Fitting an antibody to a helical site on a DUF4258 protein

The site on this DUF4258 domain-containing protein from Thermofilum adornatum posed a mixed chemical problem. Methionine, alanine and leucine lay among lysine, arginine and glutamate, so a binder had to cover nonpolar surface while leaving the charged groups either water or a polar partner. All structures and binding effects described here were computed, not measured in a laboratory.

Target sequence: MGYKIRLTKHAMERMALRAISLSELELALSGDPSYRDKTGAEIYVKKLKDYSLIVIVNKIDDILKVITVYKARKVDKLIRNKLRKGLWEKLK

Starting antibody Fv: VH: EVQLQQSGPELVKPGASVKMSCKASGYNFTDYTIHWVKQKPGQGLEWIGYIYAEFDFDKYNEKFKGKATLTSDKSSSTAYMELSSLASEDSAVYYCARTDSNSMLDYWGQGTLVTVSA VL: NIMMTQSPSSLAVSAGEKVTMSCKSSQSLGIDDSEPVFLAWYQQKPGQSPKLLIYWVSKRASGVPDRFTGSGSGTDFTLTISSVQAEDLAVYYCHQAYEDTTFGGGTKLEIK

The two are predicted to dock like this:
């Protein structure tokens, strides 16, 4: 049982402009989400060699709607700041 | 070595169309987006649009919708731009350039000169 | 749409002088602190294609001499050439690589 992935036009534009491949995106989404933001969006984090991918997703039924994706080069600091400010909460 | 080799100069009449090419080598063509940029003689750079062959996605500057058509061929690692209904204001050098992993245009083609003349 | 405005449109200096040129965006860049600020500078020498000089506001591209320095934040960005050389004769363009991807109008640098 798997989710279908839907890319918004905005997410596709970010992938084109930031050189993020479909295979990297699928790899990031193959795991479980790590955080949730205040709107209820789930946040997937995938550590790669030179950066981490951050994928922000609205889960609607069996669809993962990708809202945005970006590269984070200081991901541990980013996560600590988001958690400290209460902007993200860790998922179990 | 990364290279973008553009097709040669074009001398065309008003109302005609032209299709130019940008052949990429030295990297995996689908990993990076190809941008197209116009430069009229003595003038600045004007962004036309890009094509991302990874999932066949293109985006245009609104000014160039209906004027430019961007396509690509993954098997030959080549991006194309077709300009339609040519007029004197379309006389320019047209560059292709790729987006790098830092989101900047790190390699540029040598340019294709288009001259529209009666 | 993010509009990019460069000033001055042209300037002429003697070799060895310091040059500063400005690039202003119509809206603040880098409001999302999780990513770099996607602001670049390009050099175009006469008869040549543009060449990437500076990316992410202040990072020099490979092979770019350290006399070229980029700085700025928000809406105000600066390219500085600390000691101009004859080969720096060019037009310099700033560029934002957000969704609508735009260039500034350019600053032409001439050497007296």
């Amino acid at each position: 049982m798997g989710y279908k992935i839907r890319l918004t036009k905005h997410a596709m534009e970010r992938m084109a402009l930031r050189a993020i491949s479909l295979s990297e995106l699928e790899l990031a989404l193959s795991g479980d989400p790590s955080y949730r933001d205040k709107t209820g969006a789930e946040i997937y984090v995938k550590k790669l060699k030179d950066y981490s991918l951050i994928v922000i997703v609205n889960k609607i039924d069996d669809i993962l709607k990708v809202i945005t994706v970006y590269k984070a080069r200081k991901v541990d600091k980013l996560i600590r700041n988001k958690l400290r400010k209460g902007l993200w909460e860790k998922l179990k | 070595e990364v290279q973008l080799q553009q097709s040669g100069p074009e001398l065309v009449k008003p109302g005609a169309s032209v299709k130019m090419s940008c052949k990429a080598s030295g990297y995996n063509f689908t990993d990076y987006t190809i941008h197209w940029v116009k430069q009229k003689p003595g003038q600045g750079l004007e962004w036309i649009g890009y094509i991302y062959a990874e999932f066949d996605f293109d985006k245009y500057n609104e000014k160039f919708k209906g004027k430019a058509t961007l396509t690509s061929d993954k098997s030959s690692s080549t991006a194309y731009m077709e300009l339609s209904s040519l007029a004197s204001e379309d006389s320019a050098v047209y560059y292709c350039a790729r987006t790098d992993s830092n989101s900047m245009l790190d390699y540029w083609g040598q340019g294709t000169l288009v001259t529209v003349s009666a | 749409n993010i509009m990019m405005t460069q000033s001055p449109s042209s300037l002429a200096v003697s070799a060895g002088e310091k040059v500063t040129m400005s690039c202003k965006s119509s809206q603040s860049l880098g409001i999302d602190d999780s990513e770099p600020v996607f602001l670049a500078w390009y050099q175009q020498k006469p008869g040549q294609s543009p060449k990437l000089l500076i990316y992410w506001v202040s990072k020099r591209a490979s092979g770019v001499p350290d006399r070229f320095t980029g700085s700025g934040s928000g809406t105000d960005f600066t390219l500085t050439i600390s000691s101009v050389q004859a080969e720096d004769l060019a037009v310099y363009y700033c560029h934002q690589a957000y969704e609508d991807t735009t260039f500034g109008g350019g600053t032409k640098l001439e050497i007296k």

Numbering runs sequentially along each chain, not by an antibody scheme. Binder residues are marked VH or VL, and unmarked residues belong to the target. Each mutant was built on the best design so far and compared with it.

The first mutant was VH Thr99Gln + VH Ser101Lys, in CDR-H3. The threonine had grazed Ala16 and Leu17, and the serine's backbone had hydrogen-bonded to Lys71. In a word, the prediction was better. The glutamine packed against Leu17, the lysine made only light contact, and CDR-L1 gained contacts with Arg73 and Lys77. The glutamine's longer reach may have helped, though neither substitution was tested alone. Both were carried forward.

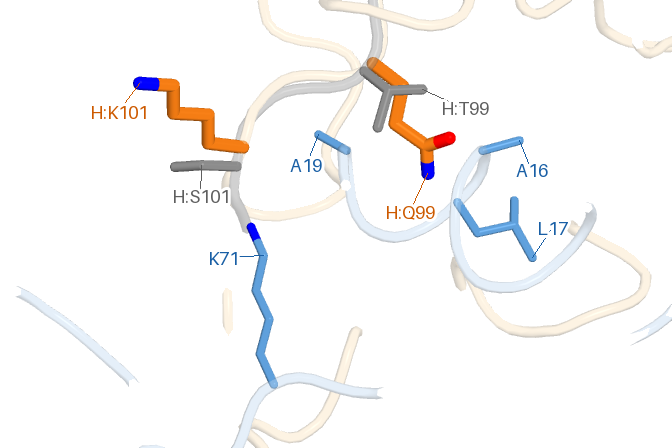
VH Thr99Gln + VH Ser101Lys, with old side chains gray, new ones orange, and target Ala16, Leu17, Ala19 and Lys71 blue. Dashes in these pictures mark polar contacts in a single prediction; a bond that most other predictions lack is treated as absent in the text.

In VH Phe57Arg + VL Asp33Glu, the CDR-H2 phenylalanine had lain across Lys9, Met12 and Glu13 on a target helix, and the CDR-L1 aspartate had paired with Lys77. This mutant was predicted to attach far less firmly. The glutamate kept the salt bridge, while the arginine paired with Glu13 but left Met12 and sat near Lys9. Lost packing and repulsion between like charges probably outweighed the new ion pair.

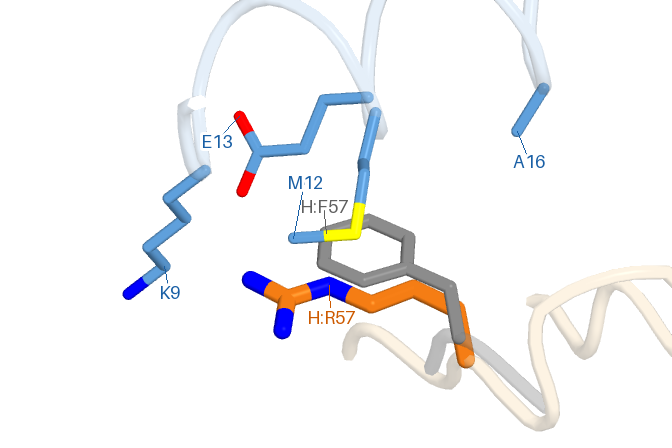
VH Phe57Arg beside target Lys9, Met12, Glu13 and Ala16.

VH Asp31Ser + VH Tyr32Gly + VH Phe57Ser + VL Pro36Asp replaced two CDR-H1 residues near Ala19, the same phenylalanine, and a CDR-L1 proline resting on Arg73. The modelled grip loosened greatly. The new aspartate bonded to the Arg73 backbone, but VH Gly32 and VH Ser57 made no lasting contact. Removing two aromatic rings likely left too little covering the target.

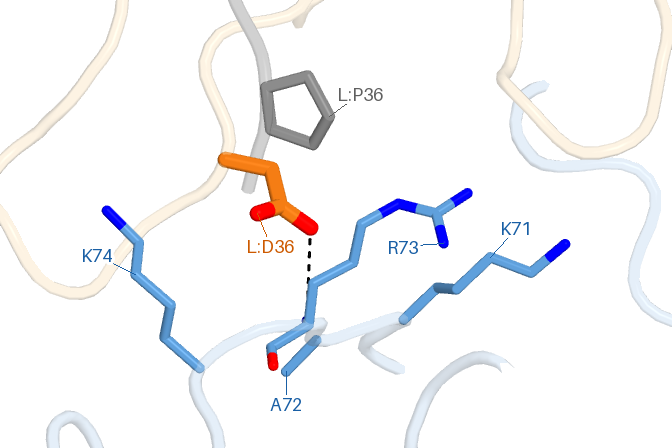
VL Pro36Asp beside target Lys71, Ala72, Arg73 and Lys74.

VH Phe55Tyr + VL Phe38Asn changed a CDR-H2 ring that had touched Met12, Met15 and Leu22, and a CDR-L1 ring lying against Arg18. The predicted hold was much weaker. The tyrosine bonded to the backbone of Met12 and Ala16 but left Met15, and the asparagine hardly reached Arg18. Hydrogen bonds, which must displace water, were apparently poor payment for lost packing.

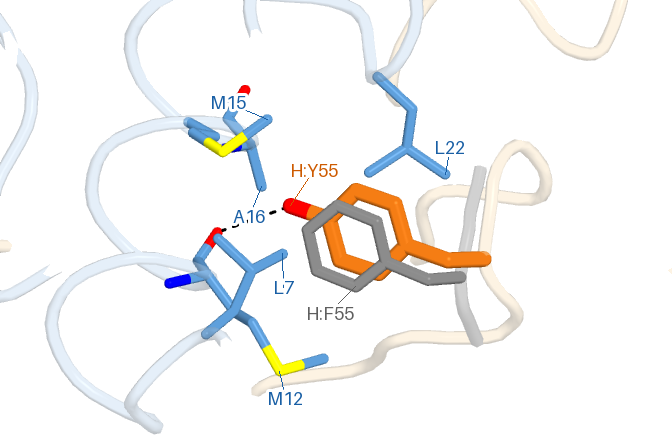
VH Phe55Tyr among target Leu7, Met12, Met15, Ala16 and Leu22.

In VH Tyr52Lys + VH Lys59Gly, both in CDR-H2, the tyrosine had covered Met15 and Ala16 and bonded to the Ile20 backbone, while the old lysine had paired with Glu13. With these substitutions, the target was expected to be held about equally tightly, and they were not kept. VH Lys52 packed only against Ala16, and the glycine had no steady partner. The lost contacts may have mattered little, or been offset by new packing elsewhere on Ser21 and Leu17.

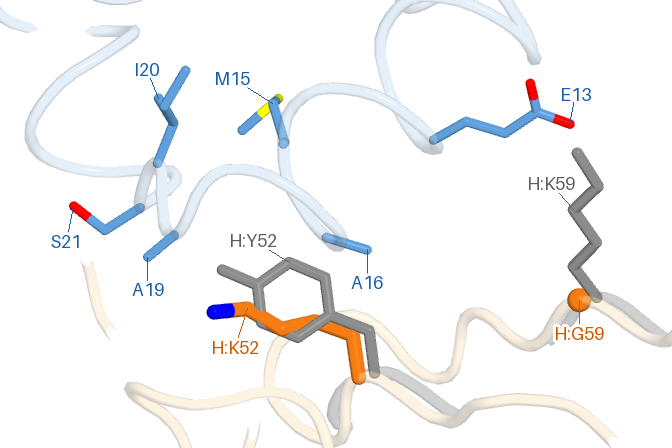
VH Tyr52Lys + VH Lys59Gly near target Glu13, Met15, Ala16 and Ile20.

VH Tyr32Ile + VL Asp32Val + VL Pro36Phe + VL Phe38Asn altered, respectively, packing on Ala19, faint contact with Tyr70 and Leu78, packing on Arg73 and packing on Arg18. The model put affinity far lower than before. The new phenylalanine spread over Tyr51 and Lys71 through Arg73, but the binder shifted and the other three new residues made little contact. Extra bulk in CDR-L1 may have displaced the binder while the asparagine left Arg18 poorly covered.

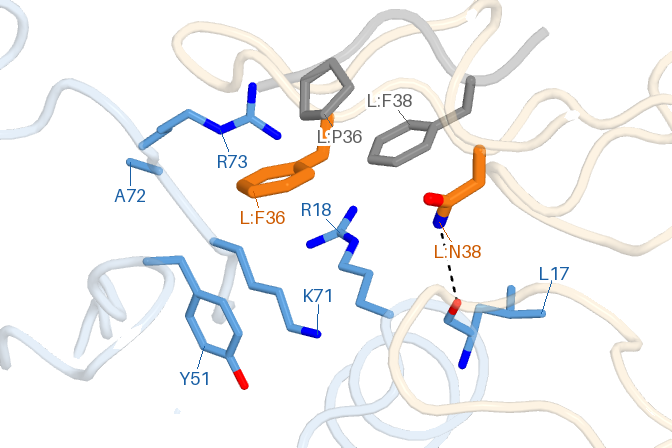
VL Pro36Phe + VL Phe38Asn near target Arg18, Tyr51, Lys71 and Arg73.

In VH Tyr50Arg + VH Phe55His + VH Lys101Tyr + VL Pro36Asn, the old CDR-H2 tyrosine had covered Ala16 and Leu17, and the phenylalanine the methionines and Leu22. The lysine had brushed Arg18, Ala19 and Lys71, and the proline had met Arg73. Put briefly, the prediction was far worse. No reliable bound arrangement emerged, so contacts could not explain the result.

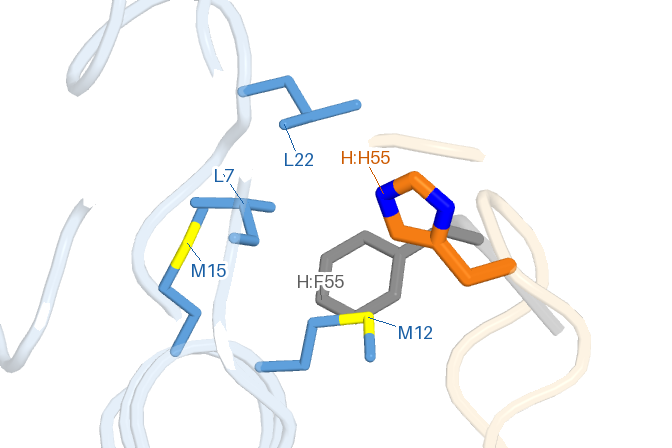
VH Phe55His with target Leu7, Met12, Met15 and Leu22.

Next came VH Thr33Val + VH Gln99Ser + VL Phe38Tyr + VL Tyr98Asn. The CDR-H1 threonine had bonded to the Ala16 backbone, the glutamine and phenylalanine had covered Leu17 and Arg18, and the CDR-L3 tyrosine had grazed that pair. The mutant was predicted to attach much less firmly. VL Tyr38 still lay against Arg18, and the VL Asn98 backbone bonded to it. However, valine lacked threonine's hydroxyl and serine scarcely reached Leu17, plausibly weakening the hold on the end of the helix.

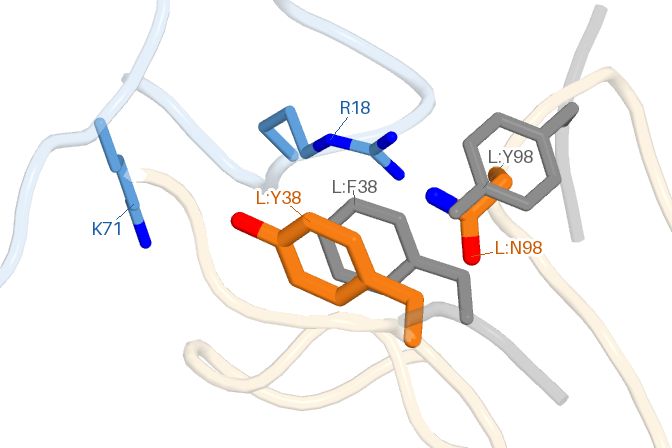
VL Phe38Tyr + VL Tyr98Asn near target Arg18 and Lys71.

VH Tyr50Trp + VL Ser34Lys replaced the ring over Ala16 and Leu17, and a CDR-L1 serine that had touched Ala72 and Leu78 and shared a backbone hydrogen bond with Arg73. The computed grip loosened sharply. The tryptophan added contact with Glu13, but VH Glu54 lost Leu22, and the lysine lay against Tyr70, close to Lys82. Crowding in CDR-H2, charge repulsion or both may have been responsible.

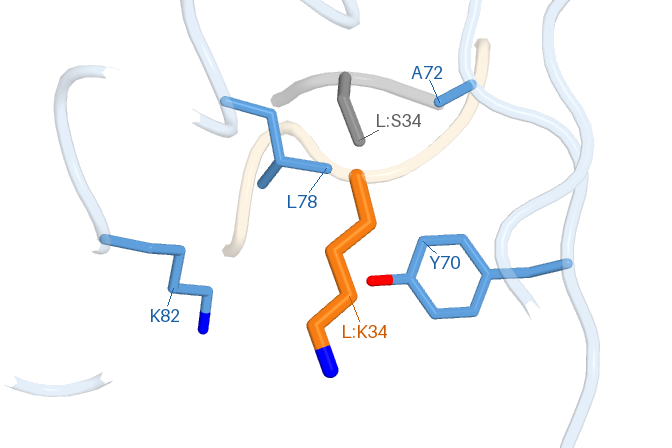
VL Ser34Lys among target Tyr70, Ala72, Leu78 and Lys82.

In VH Glu54Arg + VH Phe55Leu + VL Phe38Tyr + VL Tyr98Leu, the CDR-H2 glutamate had bonded to the Leu22 backbone, its neighbor had covered Leu22 and the methionines, and both VL rings had been near Arg18. The predicted hold was essentially unchanged, and the mutant was set aside. VH Leu55 added Leu7 to the old contacts, VL Tyr38 hydrogen-bonded to Arg18, and the VL Leu98 backbone bonded to Arg14 and Arg18. The arginine lost the bond to Leu22, so gains and losses may have cancelled.

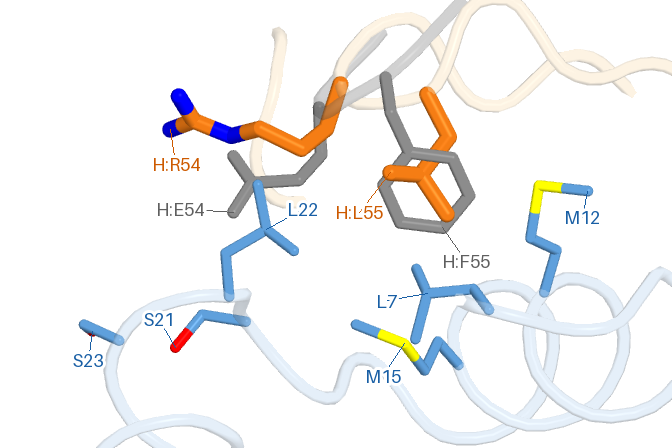
VH Glu54Arg + VH Phe55Leu near target Leu7, Met12, Met15 and Leu22.

VH Tyr32Phe + VH Phe57Tyr + VL Glu35Trp + VL Phe38Tyr changed residues resting, respectively, on Ala19, the helix around Met12, Tyr70 and Arg18. With these adopted, the target was expected to be held more weakly. VH Phe32 left Ala19, and the tryptophan moved to Tyr51 and Lys71 through Arg73. VH Tyr57 lost Lys9 but kept Met12 and bonded to Glu13. Keeping a ring there perhaps made this loss milder than those with arginine or serine.

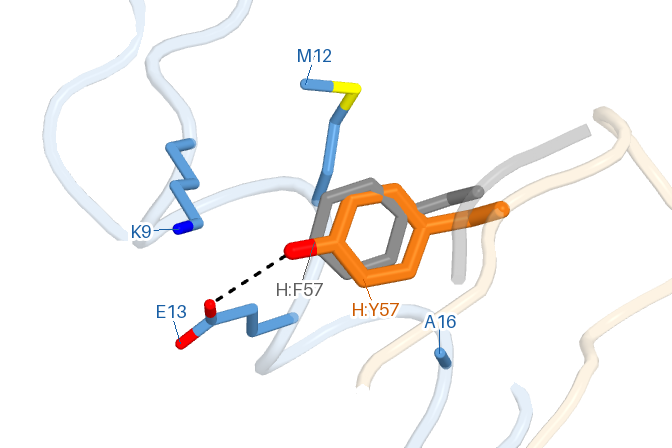
VH Phe57Tyr beside target Lys9, Met12, Glu13 and Ala16.

In VH Tyr50Phe + VH Tyr52Trp + VH Asp100Glu + VL Glu35Arg, the tyrosines had covered Met15 through Leu17, the CDR-H3 aspartate had grazed Ala19, and the CDR-L1 glutamate had touched Tyr70. The model suggested much lower affinity. The latter two positions kept their contacts, but the phenylalanine lost Leu17 and the tryptophan lost the bond to Ile20. Bonds to the Ala16 and Leu22 backbones also vanished, suggesting that the new rings disturbed the seating of VH.

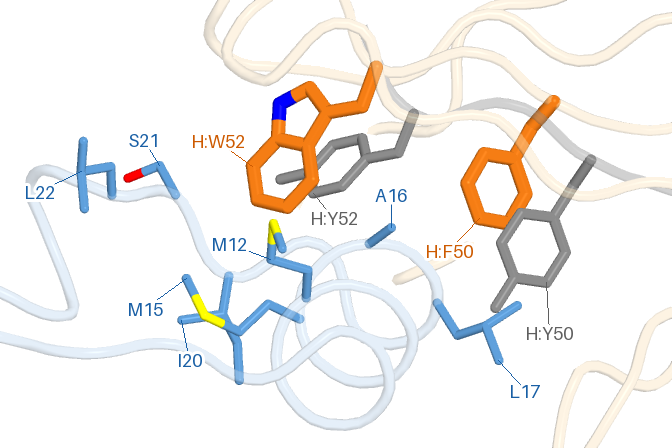
VH Tyr50Phe + VH Tyr52Trp near target Met15, Ala16, Leu17 and Ile20.

VH Phe55Tyr + VH Asp100Leu + VL Glu35Asp + VL Phe38Tyr changed residues facing, respectively, the methionine patch, Ala19, Tyr70 and Arg18. The predicted verdict was far worse. The aspartate bonded to the Arg73 backbone and VL Tyr38 to Arg18, while the leucine only brushed Ala19. VH Tyr55 again traded Met15 for bonds to the target backbone, supporting the inference that a hydroxyl suited this nonpolar patch poorly.

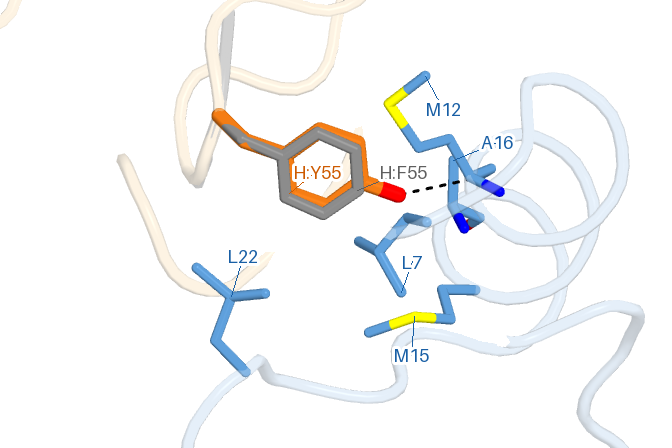
VH Phe55Tyr with target Leu7, Met12, Met15, Ala16 and Leu22.

VH Phe57Lys + VH Lys59Arg replaced the ring across Lys9, Met12 and Glu13, and the lysine paired with Glu13. The binder was predicted to attach far less firmly. VH Lys57 took over the salt bridge and touched Ala16 but left Lys9 and Met12, and the arginine found no steady partner. Once more, an ion pair seemed unable to replace the ring.

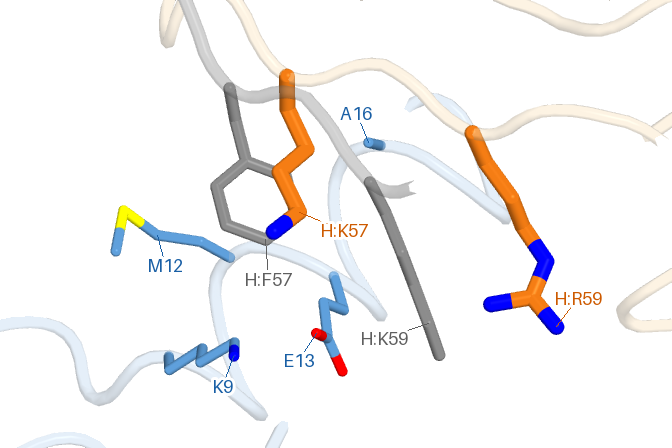
VH Phe57Lys + VH Lys59Arg beside target Lys9, Met12, Glu13 and Ala16.

VH Tyr32Leu + VH Phe57Ala + VH Asp100Ser + VL Phe38Leu shrank two residues near Ala19 and the rings over Met12 and Arg18. The modelled grip slackened greatly. VL Leu38 still touched Arg18, but the alanine fell short of the helix, and two other binder residues lost hydrogen bonds to Arg18. Uncovering the helix probably contributed.

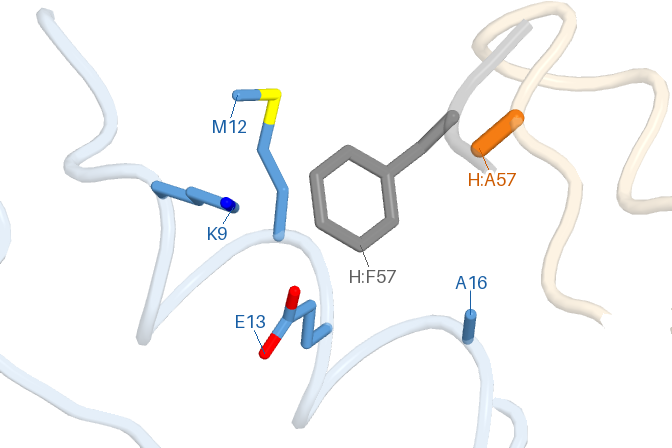
VH Phe57Ala with target Lys9, Met12, Glu13 and Ala16.

In VH Phe55Leu + VL Asp33Glu + VL Glu35Gly + VL Phe38Tyr, the old residues had engaged the methionine patch, Lys77, Tyr70 and Arg18, respectively. The predicted hold was stronger, and all four substitutions were kept. The leucine again reached Leu7, and the tyrosine stayed against Arg18. The Lys77 salt bridge disappeared and the glycine made no steady contact, but VL Ile31 took over Tyr70, and the VL Tyr98 backbone bonded to Arg14 and Arg18. Glycine may have let CDR-L1 settle differently. Since the leucine and tyrosine had also appeared together in a neutral mutant, credit belonged to the combination.

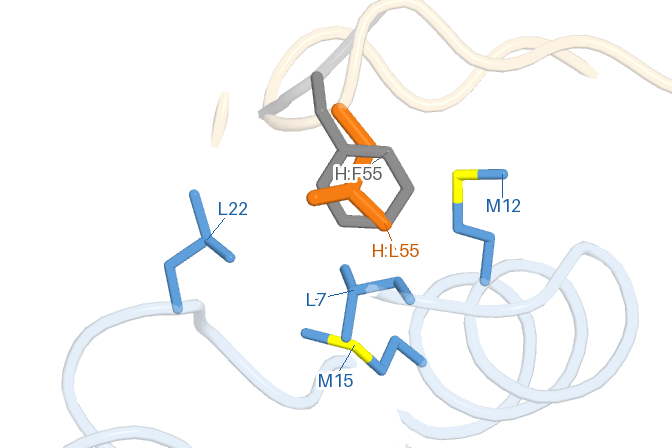
VH Phe55Leu among target Leu7, Met12, Met15 and Leu22.

The best design overall thus carried VH Phe55Leu + VH Thr99Gln + VH Ser101Lys + VL Asp33Glu + VL Glu35Gly + VL Phe38Tyr. It was predicted to bind far better than the starting antibody, with a confidently modelled interface.

Final sequence: VH: EVQLQQSGPELVKPGASVKMSCKASGYNFTDYTIHWVKQKPGQGLEWIGYIYAELDFDKYNEKFKGKATLTSDKSSSTAYMELSSLASEDSAVYYCARQDKNSMLDYWGQGTLVTVSA VL: NIMMTQSPSSLAVSAGEKVTMSCKSSQSLGIDESGPVYLAWYQQKPGQSPKLLIYWVSKRASGVPDRFTGSGSGTDFTLTISSVQAEDLAVYYCHQAYEDTTFGGGTKLEIK

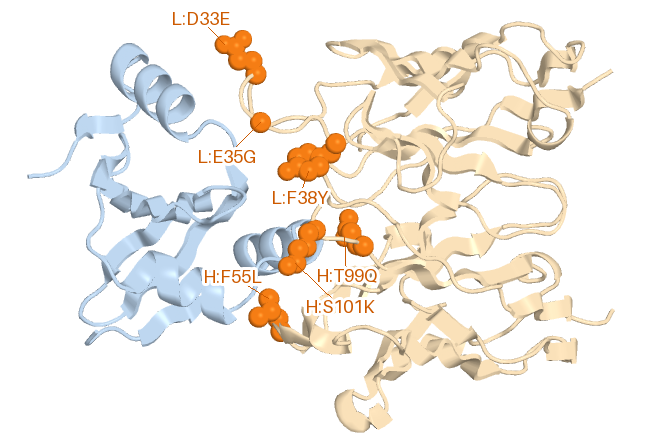
The final complex, with the target pale blue, the binder pale orange, and side chains that differ from the start as orange spheres.

Because substitutions always came in groups, the preference at each position remained an inference. On the helix, the predictions favored close, largely nonpolar packing: VH Phe57 across Lys9, Met12 and Glu13, VH Leu55 or phenylalanine in the methionine patch, and VH Tyr50 over Ala16 and Leu17. Near the helix end, they favored VH Thr33 bonding to the backbone, VH Gln99 reaching Leu17, and an aromatic ring at VL 38 against Arg18, supported by CDR-L3 backbone hydrogen bonds. VH 52 and VH 59 showed some tolerance, and the best CDR-L1 had small residues in VL Ser34, VL Gly35 and VL Pro36.

The predictions disfavored mutants with charged or small residues at VH 57, polar rings at VH 55, any tested replacement of VH Tyr50, asparagine at VL 38, or bulky or positive residues at VL 34 through 36. Added salt bridges and hydrogen bonds seldom made up for lost packing.